Reading the interface of a minibinder against a cyanobacterial DUF1902 protein

The target is a DUF1902 domain-containing protein from Cyanophyceae, possibly just one domain of it. The site spans several strands, neighbouring loops and a helical stretch, and mixes hydrophobic side chains with charged ones.

Target sequence: MERVVKNVSMVNPHRYKVEAFWDQDAEVWIAQSEDVAGLVTESPTLEELTLKLKQMIPELLVANHLITPNTRQSITFELTTRREEYISVA

Starting binder, 90 residues: PSEEILEEIARRADEALEELKKVHRELIKEYGIREARKIIRVMVYKAYEKIIKEVFKEMGAPLTLEIATRILMVLMLQARPALDEVEAEQ

This is the structural model for those sequences.
């Protein structure tokens, strides 16, 4: 019992970092991650991006053999965003 | 999507990746590995997105957001080892 719990915790750290920036030309948020291999995606809004990330992150972790598809596991991610805007004072 | 569409996307993606590996080497020289990773991931993503859209259009097949996202996820995962190889040369 204790070994199984420890092994799950050691294999799958619970927090994944995702960074997103606003692409002014494309008018979308582009998200990527150092923690989730293969994660690059886009969405017009942060709400849609968050829903997409909730779907994509578990799928990528399964594809990378870090979790199994039928095992209940707690996954959390942190989304940080960056958006530069220019303001003209005329 | 048909096997023909996926094979053509894979062929063009392989060609694009060989050129993008050259770009990655130059980015590493100019910006260092950490910054180069962020830049090249977005460049690979945008290149693959363009290829997917072009092939579906050329073959007259409908492209949904779900299908495009699934293909992109696979392609981005497959590109990761080749980009890692470039980074290991440093």

Binder helix 2 lies along the target's strands, from E19 and F21 across to V40 and E42. Helix 3 covers the target's helical K52, M56 and L60 and its loop residues A37 and G38. Each round compares a variant with the baseline, the best design so far. All structures and binding changes are computed predictions, with no measurement to confirm them.

Round 1 is T69W, at a helix 3 threonine resting against target K52 and M56. The mutation is predicted to weaken binding. No reliable complex emerges, but tryptophan is plausibly too bulky for this spot.

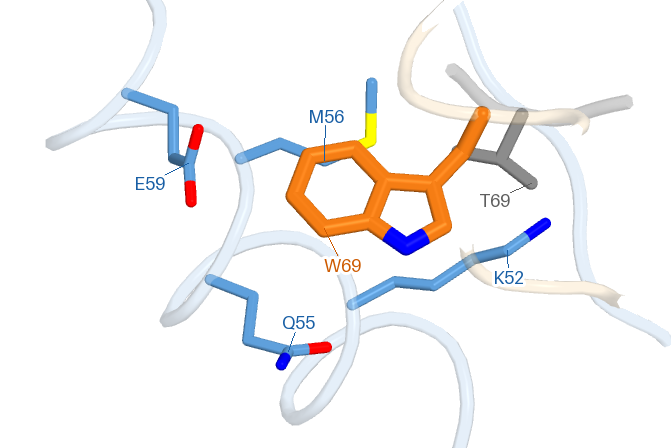
T69W beside target K52, Q55, M56 and E59, with the old side chain gray, the new one orange and target residues blue. Dashes in these pictures mark polar contacts in a single prediction; the text follows the consensus of the predictions, so the two can differ.

Round 2, E49P, replaces a helix 2 glutamate that sits near the like-charged target E42. The modelled interaction gets weaker, and the binder's placement is uncertain. Proline removes the repulsion, but probably costs more by disrupting the helix.

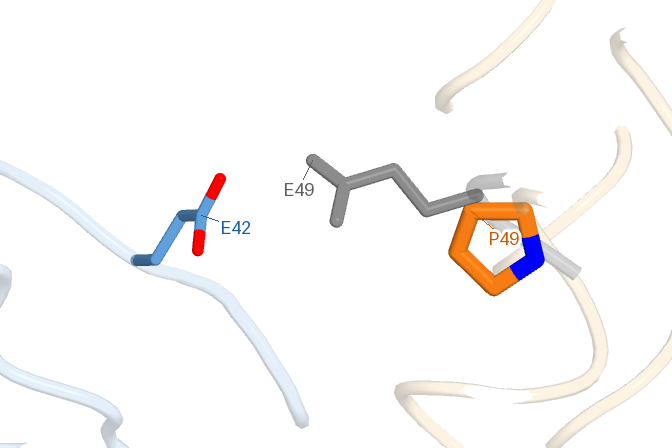
E49P next to target E42.

Round 3 changes the same glutamate facing target E42, with E49R. This is expected to enhance affinity greatly, and it becomes the baseline. The arginine lies against target E42 and forms a salt bridge with it, apparently turning repulsion into attraction while preserving the helix.

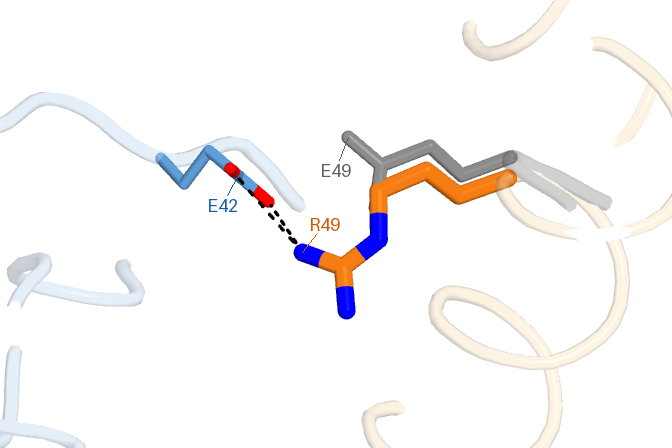
E49R next to target E42.

Round 4 is R41M/Y45R/R49K/M76H. Binder R41 hydrogen-bonds to target Q32 and pairs with target E34, while Y45 covers target V40, T41 and E42, hydrogen-bonding to the last. R49 pairs with target E42, and M76 touches target G38 and V40. The set is predicted to weaken binding sharply, leaving no dependable pose. Polar replacements around target V40 may be responsible, though no mutation is isolated.

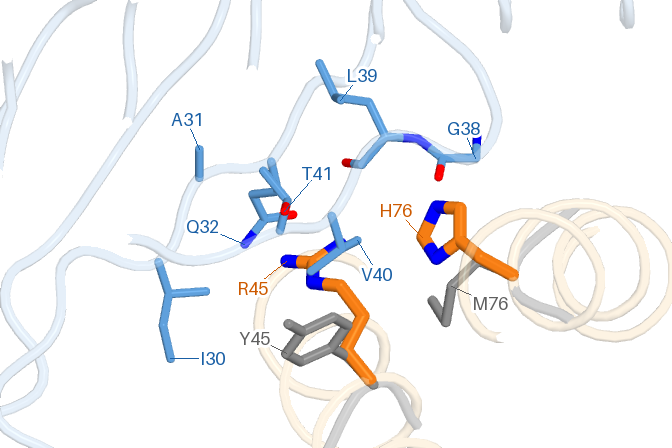
Y45R and M76H laid onto the earlier pose, near target Q32, G38, V40 and T41.

Round 5, M73N, alters a helix 3 methionine nestled against target M56 and L60. The modelled interaction gets much weaker, with no trustworthy placement. Short, polar asparagine is presumably a poor cover for this hydrophobic patch.

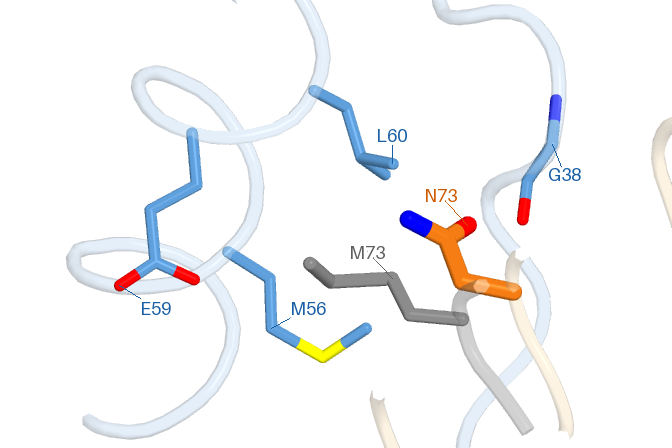
M73N with target G38, M56, E59 and L60.

Round 6 is L65P, at a helix 3 leucine that only grazes target K52. It is predicted to strengthen binding and is carried forward. Proline makes no lasting target contact, so the contacts do not explain the gain.

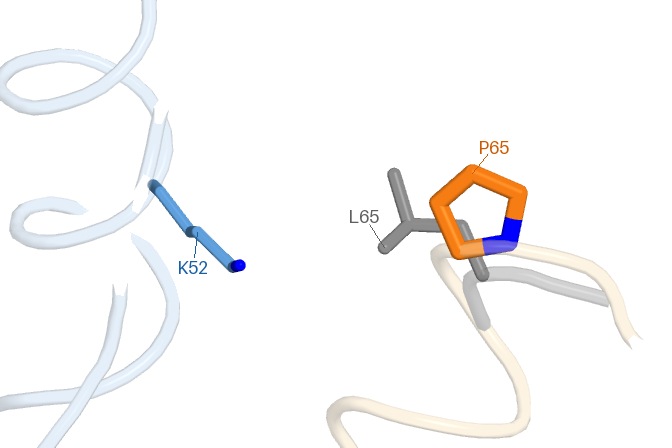
L65P near target K52.

Round 7 combines R37H/Y45I/M76W/L77H. Binder R37 forms a salt bridge with target E34, Y45 spans target V40 to E42, and M76 and L77 together cover target G38, V40 and L60. The combination is expected to reduce affinity substantially. The binder shifts: H37 hydrogen-bonds to target E34 and both I45 and W76 touch target V40, but I45 misses target E42 and H77 has no stable partner. Despite some new contacts elsewhere, binder K38 and R41 lose their bonds to target Q32, and K38 its bridge to target E19. The reshaped side chains may no longer fit the original seating.

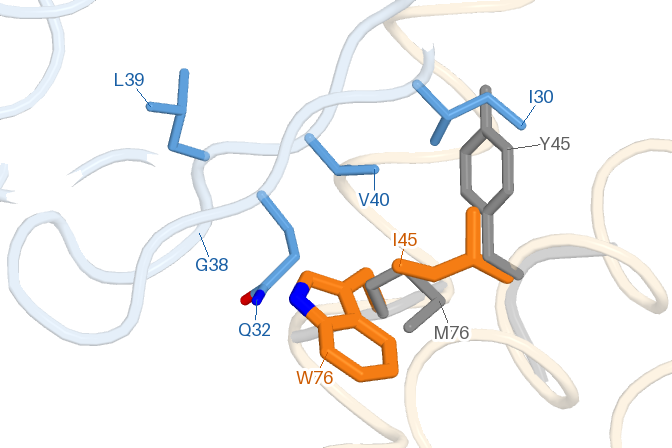
Y45I and M76W near target I30, Q32, G38 and V40, with the old binder laid onto the new pose.

Round 8 is R37P/K38Q/Y45W/M76R. Binder R37 pairs with target E34, K38 with target E19, and Y45 and M76 both lean on target V40. The modelled interaction gets far weaker, and no convincing complex forms. A proline within helix 2, lost salt bridges and a charge on hydrophobic surface could all contribute.

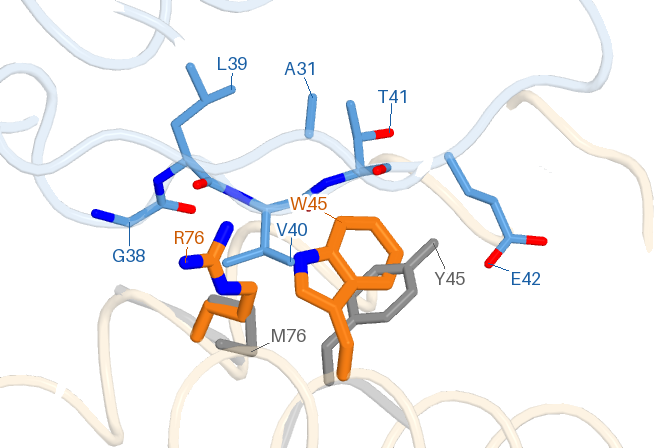
Y45W and M76R laid onto the earlier pose, near target G38, V40, T41 and E42.

Round 9, D84E, lengthens a helix 3 aspartate that has no persistent target contact. Predicted binding is essentially unchanged, and the baseline stays. The glutamate finds no partner either, which probably explains the indifference.

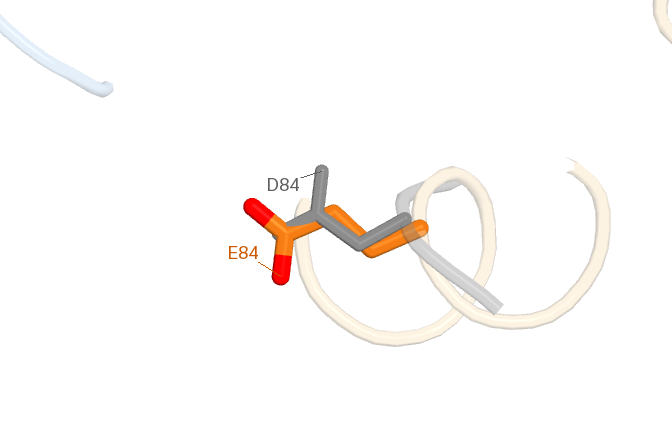
D84E, with no target residue close enough to draw.

Round 10 is V42F, at a helix 2 valine seated on target F21 and I30. It is predicted to weaken binding considerably. Phenylalanine reaches the same residues, but the binder moves. Binder R41 gains bonds around target Q32 and S33 while leaving target V40, K38 loses its backbone hydrogen bond to target Q32, and Y45 leaves target T41. The ring seems too large to let the helix sit as before.

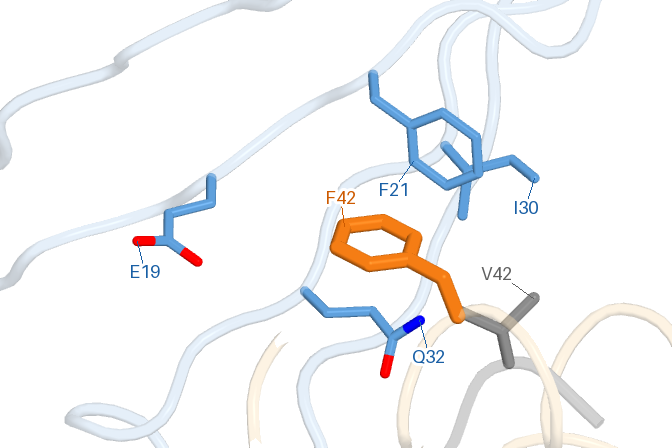
V42F among target E19, F21, I30 and Q32.

Round 11 brings R34S/R41Q/V42T/L77V. Binder R34 has no regular partner, R41 engages target Q32, E34 and V40, V42 meets target F21 and I30, and L77 meets target G38 and L60. This is expected to reduce affinity severely, and the pose is unresolved. Poorer hydrophobic packing at binder positions 42 and 77 is a reasonable suspect, but the effects cannot be separated.

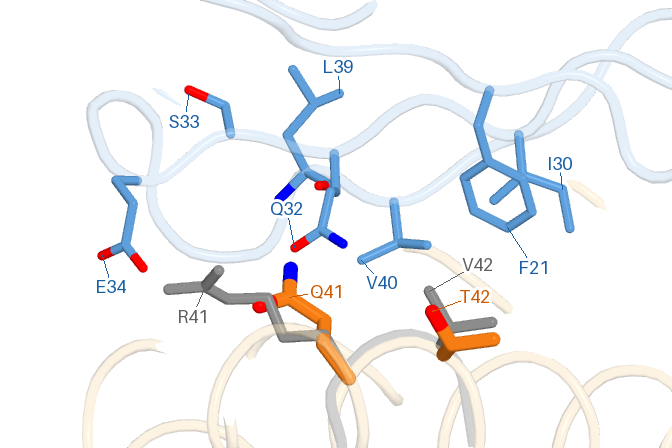
R41Q and V42T laid onto the earlier pose, near target F21, I30, Q32, E34 and V40.

Round 12 is T69Q, where the threonine touches target K52 and M56 and hydrogen-bonds to the lysine. The modelled interaction gets weaker. Glutamine makes the same contacts, so they offer no explanation, although together with T69W this suggests that the position prefers a short side chain.

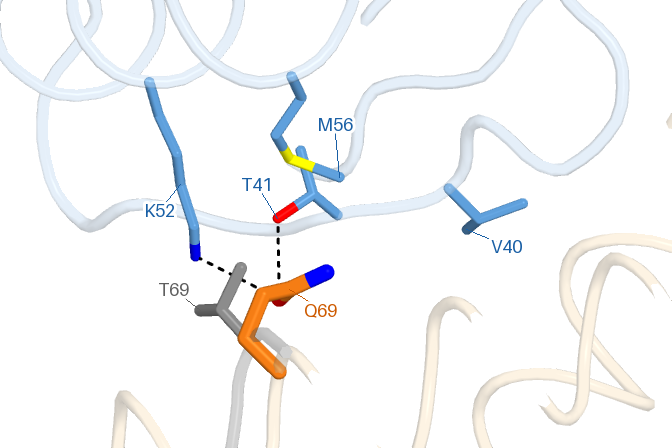
T69Q with target V40, T41, K52 and M56.

Round 13, R41D, reverses the charge of the arginine that bonds to target Q32, pairs with target E34 and touches target V40. It is predicted to strengthen binding and joins the baseline. The aspartate only brushes target Q32 and V40, but binder R34 and K38 now form salt bridges with target E34 in place of R37. Meanwhile binder V42 loses touch with target I30, and T69 with target M56. One reading is that this stretch of helix is crowded with positive charge, and removing the arginine lets its neighbours take over.

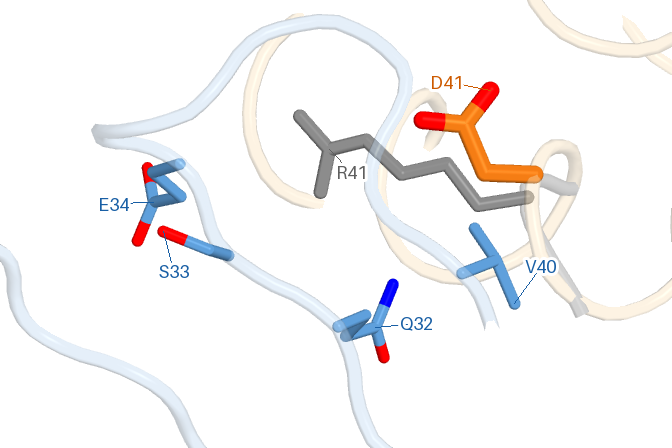
R41D facing target Q32, S33, E34 and V40.

Round 14 is K38G, at the binder lysine that now pairs with target E34 and has a backbone hydrogen bond to target Q32. The mutation is expected to reduce affinity markedly. The backbone bond survives, which points to the lost side-chain contacts, perhaps compounded by glycine's tendency to loosen helices.

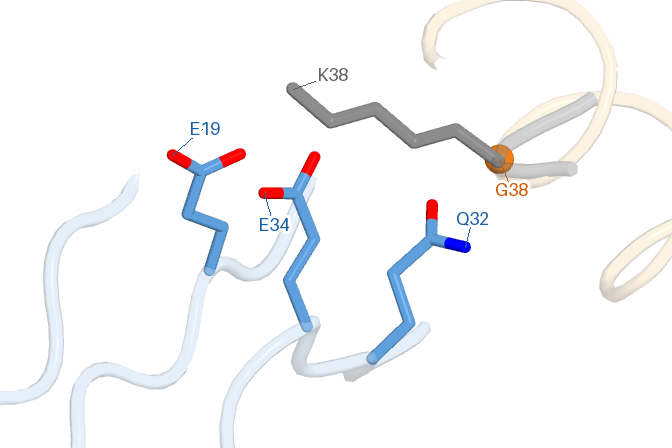
K38G with target E19, Q32 and E34.

Round 15, D41Q, replaces the aspartate that skims target Q32 and V40. The modelled interaction stays about the same, so aspartate is retained. Glutamine adds a hydrogen bond to target Q32 without evident benefit. Since a neutral residue does as well as an acid, the gain from R41D likely comes from removing arginine, and R41Q is an unlikely culprit in round 11.

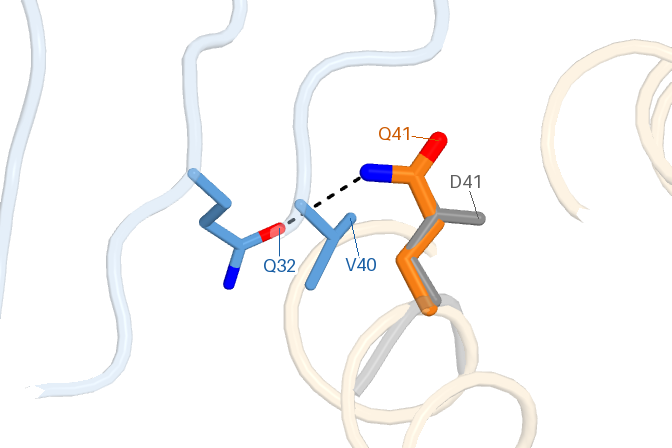
D41Q beside target Q32 and V40.

Round 16 is D41E/P65E/T69D/R80V. Binder D41 scarcely reaches target Q32 and V40, P65 has no stable contact, T69 hydrogen-bonds to target K52, and R80 rests on target A37. The set is expected to enhance affinity and becomes the baseline. Binder E65 and D69 both form salt bridges with target K52, E41 hydrogen-bonds to target Q32, V80 still meets target A37, and V42 regains target I30. Charge pairing around the lysine is an appealing explanation, but no single mutation can take the credit.

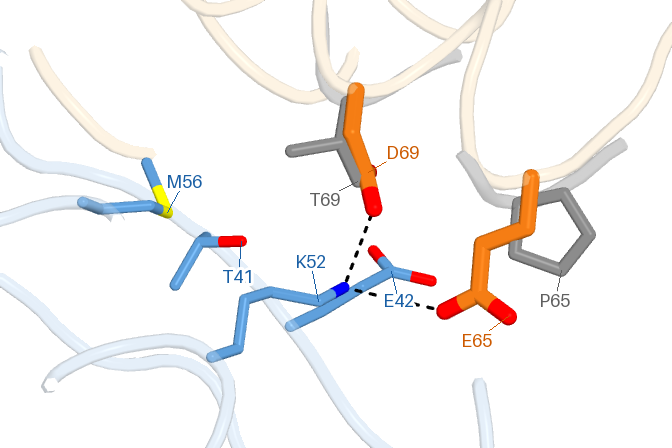
T69D and P65E near target T41, E42, K52 and M56.

The best design in this ranked series is the round 16 variant, which carries R41E/E49R/L65E/T69D/R80V relative to the start. It is predicted to bind far more strongly than the starting design, and its interface is modelled with confidence.

Final sequence: PSEEILEEIARRADEALEELKKVHRELIKEYGIREARKIIEVMVYKAYRKIIKEVFKEMGAPLTEEIADRILMVLMLQAVPALDEVEAEQ

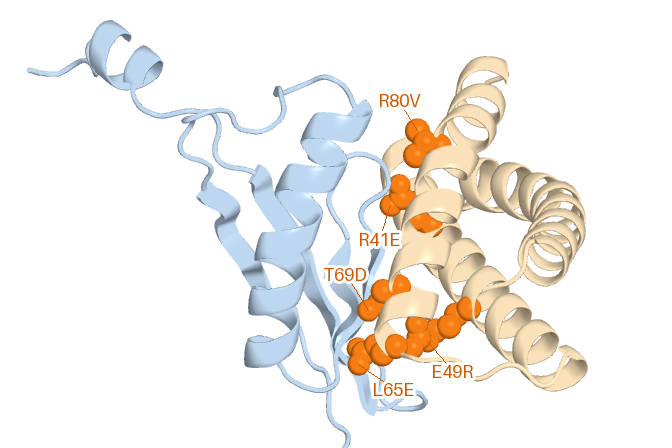
The whole final complex, with the target pale blue, the binder pale orange and side chains that differ from the start as orange spheres.

Against this target, the predictions favor positive charges on helix 2 opposite the acidic residues: binder R34 and K38 at target E34, K38 also at target E19, K46 at target D23, and R49 at target E42. The evidence is clearest for R49 and K38. Binder position 41 is the exception, doing better with an acid or glutamine than with arginine. On helix 3, acids at positions 65 and 69 suit target K52, though they are only tested as part of a group.

Between these charges, the predictions favor closely fitted hydrophobic contacts: a small binder V42 on target F21 and I30, Y45 across target V40 to E42, M73 on target M56 and L60, M76 on target V40, and L77 on target L60. Single mutations support V42 and M73, while the others rest on combined changes. In the binder, they argue against an acid or proline at 49, glycine at 38, a large ring at 42, a short polar residue at 73, and long or bulky side chains at 69.